# Side-chain replacements in a nanobody modelled against a WbqC family protein

The target is a bacterial protein of the WbqC family, and the sequence used here may cover only one domain of it. The site under study is formed by loops together with parts of helices and strands, and it mixes aromatic, aliphatic, polar and charged residues.

Target sequence: MKGAIMQPYFLPYIGYFQLISAVDVFVIYDNIKYTKKGWINRNRMLSNGGDVLFSIPIKKDSDSLDVVQRKLSVDFDRAKLLNQLKGAYLKASNFDSAYRLVEKILHFDNDNLFFFIFNSVKEICAYLDIETDIKISSEIGINHRLKSQEKVIAICKEIGVNCYINSMGGVELYSSSEFKKYDIELNFLRTNISPYPQGGVNFVSHLSIIDLLMHCDKEMVKSKLKDYSLVDAKLC

Starting binder, a nanobody (VHH) of 113 residues: DVQLVESGGGLVQPGGSLRLSCAASESIGFGEFDAWYRQGPGEQRELVAVILIEGGIKYADSVKGRFTISRDNAKNMVYLLMSNLRPEDTAVYYCNRNGDGPWGQGTQVTVSS

All structures here are computed, and every gain, loss or tie is an estimate rather than a measurement. Residues are numbered sequentially along each chain, not by an antibody scheme.

Each candidate carries one or more replacements in the binder and is compared with the baseline, the best design up to that point. The binder loops involved are CDR1 and CDR2. The first baseline is the starting nanobody, which cannot be placed on the target with confidence.

## 1. What does phenylalanine in place of Ile53 do?

The predicted effect is positive, and this candidate becomes the baseline. The binder now has a defined position, in which Phe53 of CDR2 rests against the target's Trp39. A flat aromatic ring probably offers the broad face of tryptophan a better partner than branched isoleucine does.

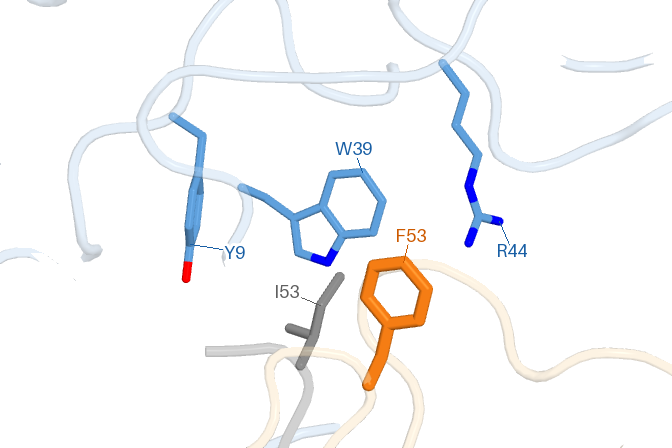
Phenylalanine in place of Ile53 near target Tyr9, Trp39 and Arg44, with the old side chain gray, the new one orange and the target's residues blue. In every panel, a dashed line is a polar contact in that particular model; the text counts only contacts that most of the models share.

## 2. How does tryptophan in place of Glu54 fare?

Its predicted effect is negative, so the baseline stays. Glu54, in CDR2, only grazes the target's Tyr9 and Trp39, yet with tryptophan there the binder's placement becomes uncertain again. The large ring may not fit, although there is no reliable structure to confirm this.

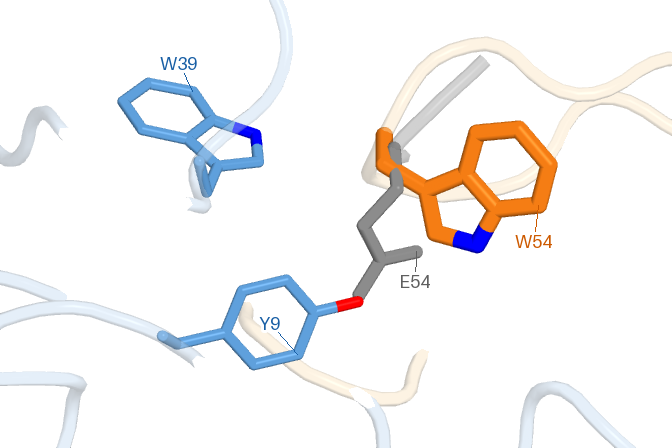
Tryptophan in place of Glu54, shown with target Tyr9 and Trp39.

## 3. What happens with glycine in place of Phe53?

This replacement has a negative predicted effect and is dropped. Glycine removes the ring that lies against the target's Trp39, and the binder no longer settles in a dependable position. Since isoleucine also leaves the placement uncertain, the aromatic contact appears to help anchor this early design.

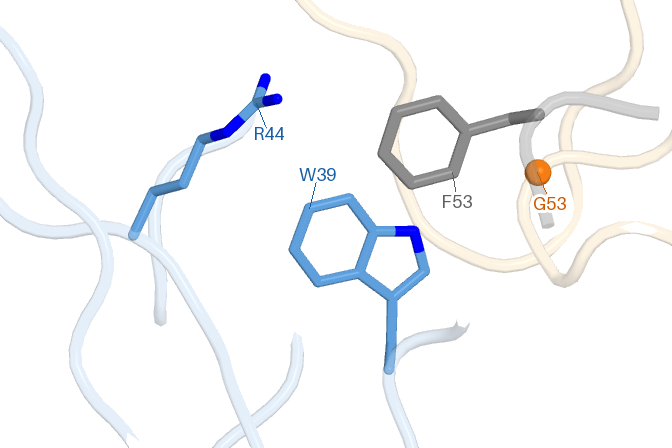
Glycine in place of Phe53, shown with target Trp39 and Arg44.

## 4. What comes of phenylalanine in place of Gly31?

The predicted effect is strongly positive, making this the new baseline. Gly31, in CDR1, forms a backbone-to-backbone hydrogen bond with the target's Gly169. Phenylalanine keeps that bond and adds a ring that nestles among the target's Met6, Gly15, Tyr16 and Ser167. The binder's Phe30 also comes to lie against target Trp39.

The likely explanation is that the ring fills a largely nonpolar hollow which glycine leaves empty. Burying such surface is generally favorable, and here it costs the backbone bond nothing.

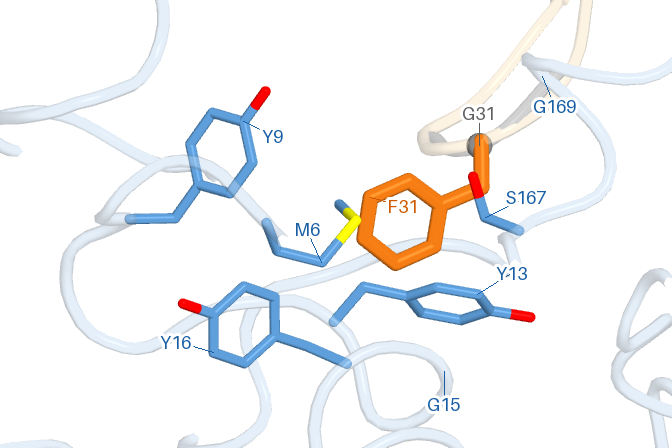
Phenylalanine in place of Gly31, shown with target Met6, Gly15, Tyr16, Ser167 and Gly169.

## 5. What does tryptophan in place of Ser27 change?

The predicted effect is negative, and the baseline is unchanged. Ser27, in CDR1, has no lasting contact with the target. Tryptophan meets the target's Gly38 and Trp39, and its backbone forms a hydrogen bond to Trp39, but the whole binder adopts a different pose. The new contacts may be worth less than the arrangement they displace.

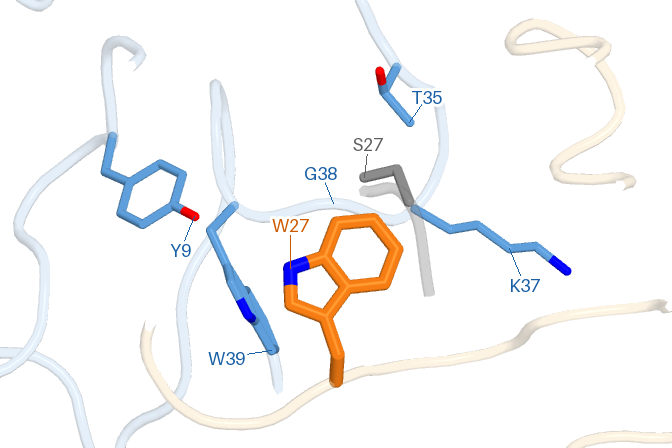
Tryptophan in place of Ser27, with the old binder laid onto the new pose, near target Lys37, Gly38 and Trp39.

## 6. What follows from tryptophan in place of Ser27, asparagine in place of Gly29 and threonine in place of Leu52?

Together they have a positive predicted effect, and all three enter the baseline. The pose shifts, and Trp27 lies against the target's Trp39, Arg44 and Leu53, where serine held nothing steadily. Gly29 only brushes the target's Arg44 and His206, whereas Asn29 hydrogen-bonds to the arginine and rests on the histidine. In CDR2, Leu52 touches target Gly169, while Thr52 touches target Leu173.

The binder's Phe30 moves from target Trp39 to Met6 and Tyr16, and its Phe53 gains target Tyr9. Its Phe31 loses target Tyr16, and its Tyr37 loses a hydrogen bond to target Glu172. No single replacement can take the credit, but the contrast with candidate 5 suggests that the value of Trp27 depends on its companions.

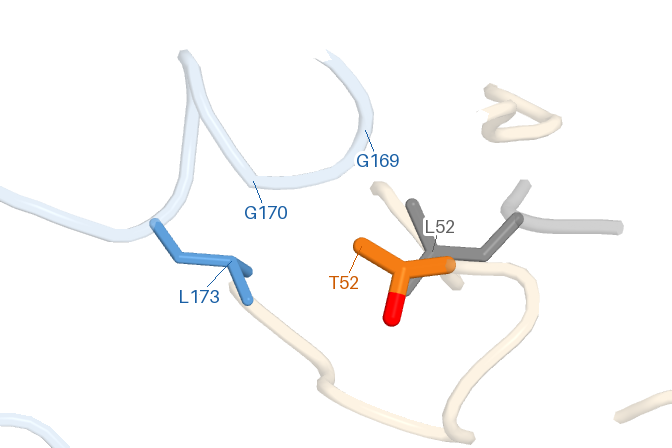
Threonine in place of Leu52, shown with target Gly169, Gly170 and Leu173.

## 7. How does tyrosine in place of Gly56 compare?

The predicted effect is about neutral, so glycine stays. Gly56, in CDR2, makes only glancing contact with the target's Leu173. Tyrosine leans on that leucine and hydrogen-bonds to target Gln7, which the binder's Glu54 now also touches. The contacts do not explain why these additions bring no clear gain.

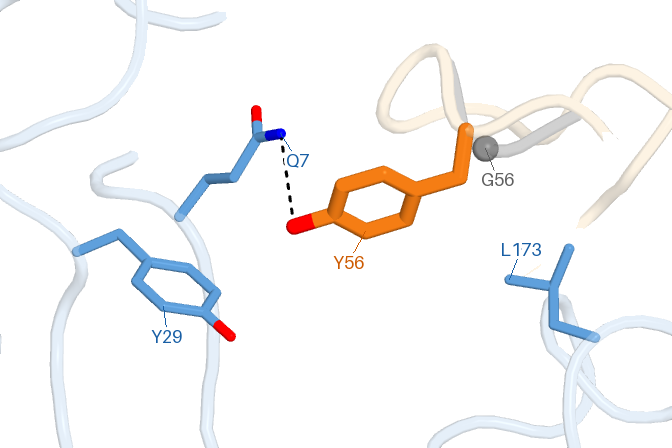
Tyrosine in place of Gly56, shown with target Gln7, Tyr29 and Leu173.

## 8. What about methionine in place of Phe30 and tyrosine in place of Phe33?

The pair's predicted effect is positive, and both CDR1 replacements are carried forward. Phe30 touches the target's Met6, Tyr9, Tyr13 and Tyr16, and methionine keeps the tyrosines while trading Met6 for Pro12. Tyr33 retains phenylalanine's contacts with target Gly169 and Glu172 and extends to Val171. Elsewhere, the binder's Glu54 settles against target Gln7 and hydrogen-bonds to its backbone.

Flexible methionine may follow the aromatic surface more closely than a rigid ring, and tyrosine has a slightly longer reach. Their separate contributions are unknown.

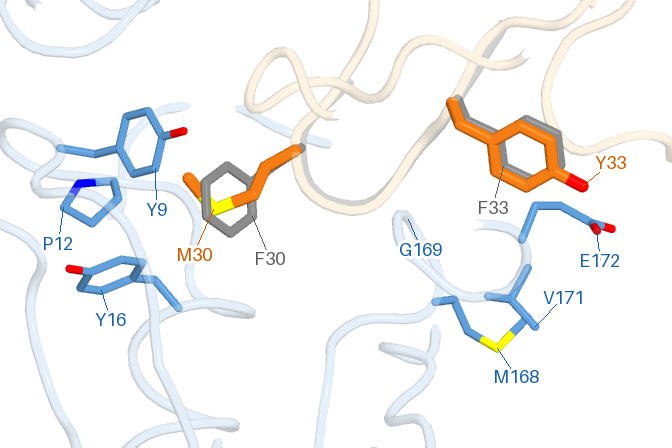
Methionine in place of Phe30 and tyrosine in place of Phe33, shown with target Tyr9, Pro12, Tyr16, Gly169, Val171 and Glu172.

## 9. What does valine in place of Thr52 do?

The predicted effect is strongly negative, and threonine is kept. Both side chains touch the target's Gly169 and Leu173, so the local contacts do not account for the drop. Farther away, the binder's Phe31 loses target Met6, its Glu54 loses the bond to the backbone of target Gln7, and its Asn73 loses target Lys37. A new hydrogen bond joins binder Asn29 to target His206.

Valine has nearly the shape of threonine, with a methyl group instead of the hydroxyl. That hydroxyl may help hold CDR2 in a shape that supports the other contacts.

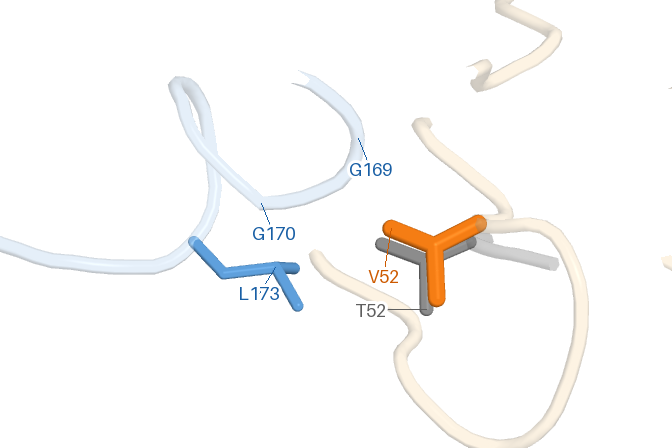
Valine in place of Thr52, shown with target Gly169, Gly170 and Leu173.

## 10. How does glutamate in place of Trp27 fare?

With a negative predicted effect, this candidate is set aside. Tryptophan covers the target's Trp39, Arg44 and Leu53. Glutamate still touches Trp39 and forms salt bridges with target Arg42 and Arg44, but it gives up Leu53. The binder's Glu54 and Lys58 also lose their hydrogen bonds to the backbones of target Gln7 and Glu172, respectively.

Salt bridges must compete with water, and in this pose they apparently do not make up for a broad ring.

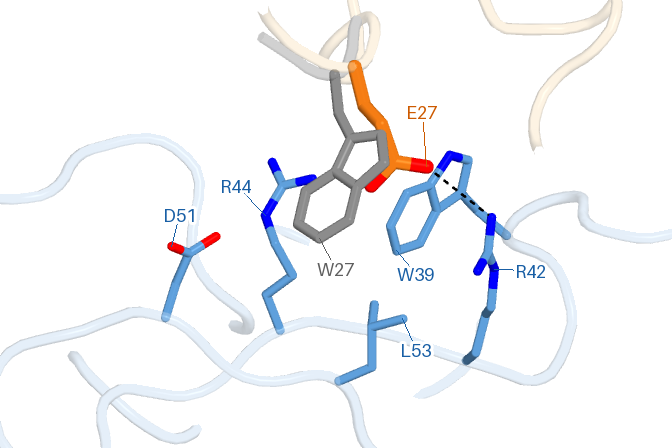
Glutamate in place of Trp27, shown with target Trp39, Arg42, Arg44 and Leu53.

## 11. What happens with serine in place of Phe53 and glycine in place of Lys58?

The combined predicted effect is negative, so neither is adopted. Phe53 lies against the target's Tyr9 and Trp39, whereas serine makes no consistent contact. Lys58, also in CDR2, hydrogen-bonds to the backbone of target Glu172 and rests on Leu173, while glycine merely skims the leucine.

The binder's Met30 loses target Tyr13, its Phe31 loses target Leu19, and its Glu54 loses the bond to the backbone of target Gln7. The backbone of binder Ile28 gains a hydrogen bond to target Trp39. The decline agrees with candidate 3, but either shortened side chain could be responsible.

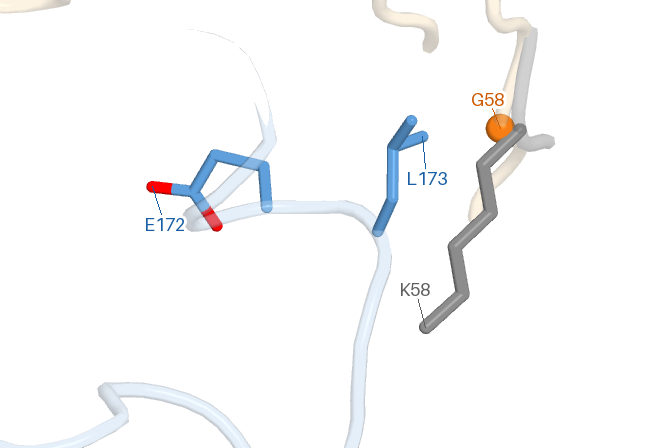
Glycine in place of Lys58, shown with target Glu172 and Leu173.

## 12. What comes of asparagine in place of Thr52 and aspartate in place of Glu54?

The predicted effect is strongly negative, and the baseline stands. Asn52 keeps threonine's contact with the target's Leu173 but not with Gly169. Glu54 lies along the target's Met6, Gln7 and Tyr9 and hydrogen-bonds with Gln7, whereas aspartate has no stable contact.

The pose shifts. The binder's Trp27 gains a backbone hydrogen bond to target Arg44, and its Ile28 and Phe31 engage target Trp39. However, its Asn29 loses the bond to target Arg44, its Met30 loses target Pro12, and its Phe31 loses target Met6. Aspartate, one carbon shorter than glutamate, may fail to reach, though the replacement at position 52 could matter just as much.

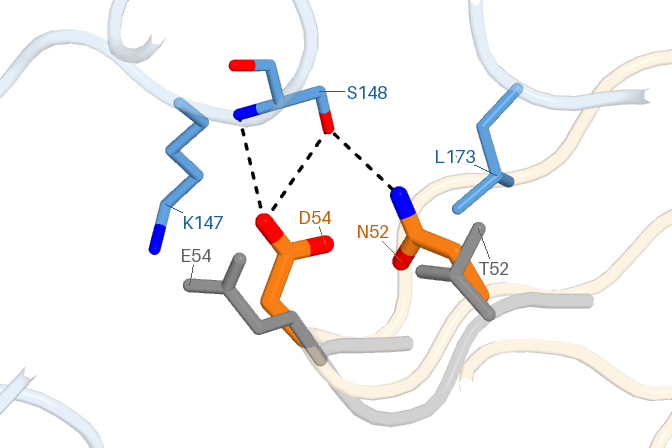
Aspartate in place of Glu54 and asparagine in place of Thr52, with the old binder laid onto the new pose, shown with target Lys147, Ser148 and Leu173.

## 13. What does threonine in place of Phe31 change?

A strongly negative predicted effect keeps phenylalanine in the baseline. Phe31 sits among the target's Met6, Gly15, Leu19, Ser167 and Leu189, with its backbone bonded to that of Gly169. Threonine retains none of this and only grazes target Gln7 and Tyr9.

As the pose shifts, the binder's Trp27 leaves target Arg44 and Leu53, and its Asn29 loses the bond to Arg44. Binder Asn29, Glu32 and Tyr33 find new partners in target Tyr13, Asn166 and Leu173, respectively. Like glycine, threonine is probably too small to fill the hollow.

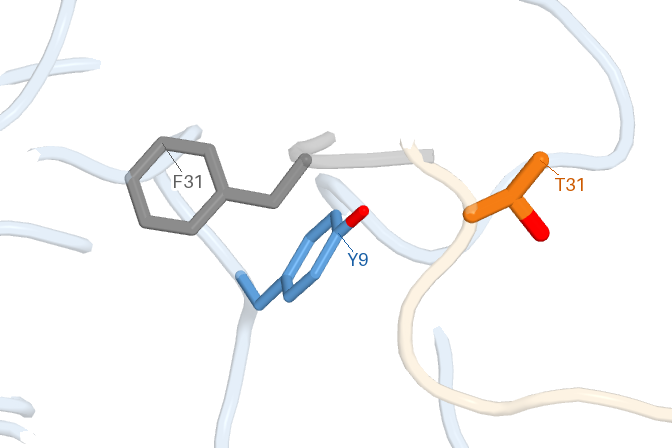
Threonine in place of Phe31, with the old binder laid onto the new pose, near target Tyr9.

## 14. How does arginine in place of Lys58 compare?

The predicted effect is essentially neutral, so lysine remains. Both residues hydrogen-bond to the backbone of the target's Glu172 and rest against Leu173. Arginine also lies along Glu172 and forms a salt bridge with it, for no clear benefit. The cost of drawing the charges out of water may offset their attraction.

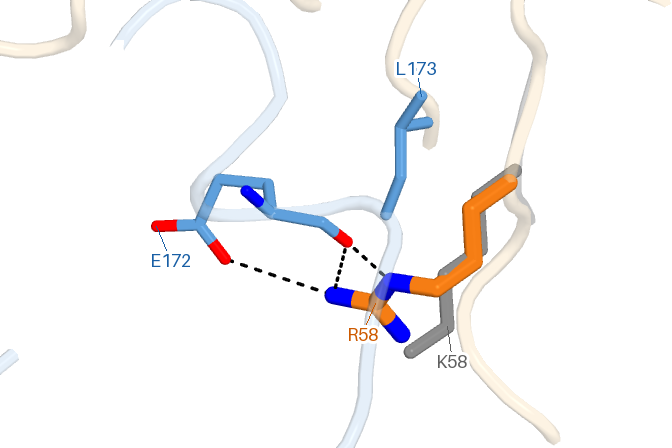
Arginine in place of Lys58, shown with target Glu172 and Leu173.

## What this target wants from a binder

The best design is candidate 8, which is predicted to be far better than the start and has a confidently modelled interface. Its new residues are Trp27, Asn29, Met30, Phe31, Tyr33, Thr52 and Phe53.

Final sequence: DVQLVESGGGLVQPGGSLRLSCAASEWINMFEYDAWYRQGPGEQRELVAVITFEGGIKYADSVKGRFTISRDNAKNMVYLLMSNLRPEDTAVYYCNRNGDGPWGQGTQVTVSS

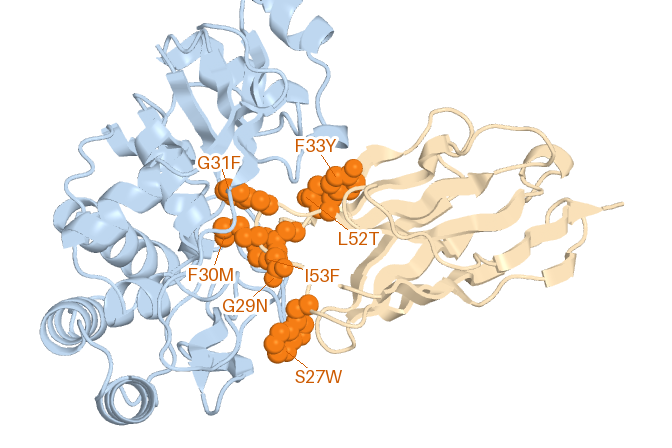
The final complex, with the target pale blue, the binder pale orange and the side chains that differ from the start as orange spheres.

In CDR1, the predictions most clearly favor a large nonpolar ring at position 31, filling the hollow by the target's Met6 and Leu19 while the backbone bonds to Gly169. In the final pose they also favor tryptophan at 27, against target Trp39, Arg44 and Leu53. Binder Asn29 bonds to target Arg44, Met30 fits among the target's tyrosines, and Tyr33 reaches target Val171, but these three are supported only as parts of combinations.

In CDR2, the predictions favor small, hydroxyl-bearing threonine at 52, an aromatic ring at 53 against target Tyr9 and Trp39, and glutamate at 54 beside target Gln7. Either lysine or arginine serves at 58, by target Glu172. The framework adds Leu47, which joins binder Val50 against that same glutamate, and Asn73, which touches target Lys37.

The predictions argue against small side chains at 31 or 53, valine at 52, tryptophan at 54 and glutamate instead of tryptophan at 27. They give no reason to add a contact or salt bridge for its own sake, particularly if it disturbs the contacts that already hold the pose.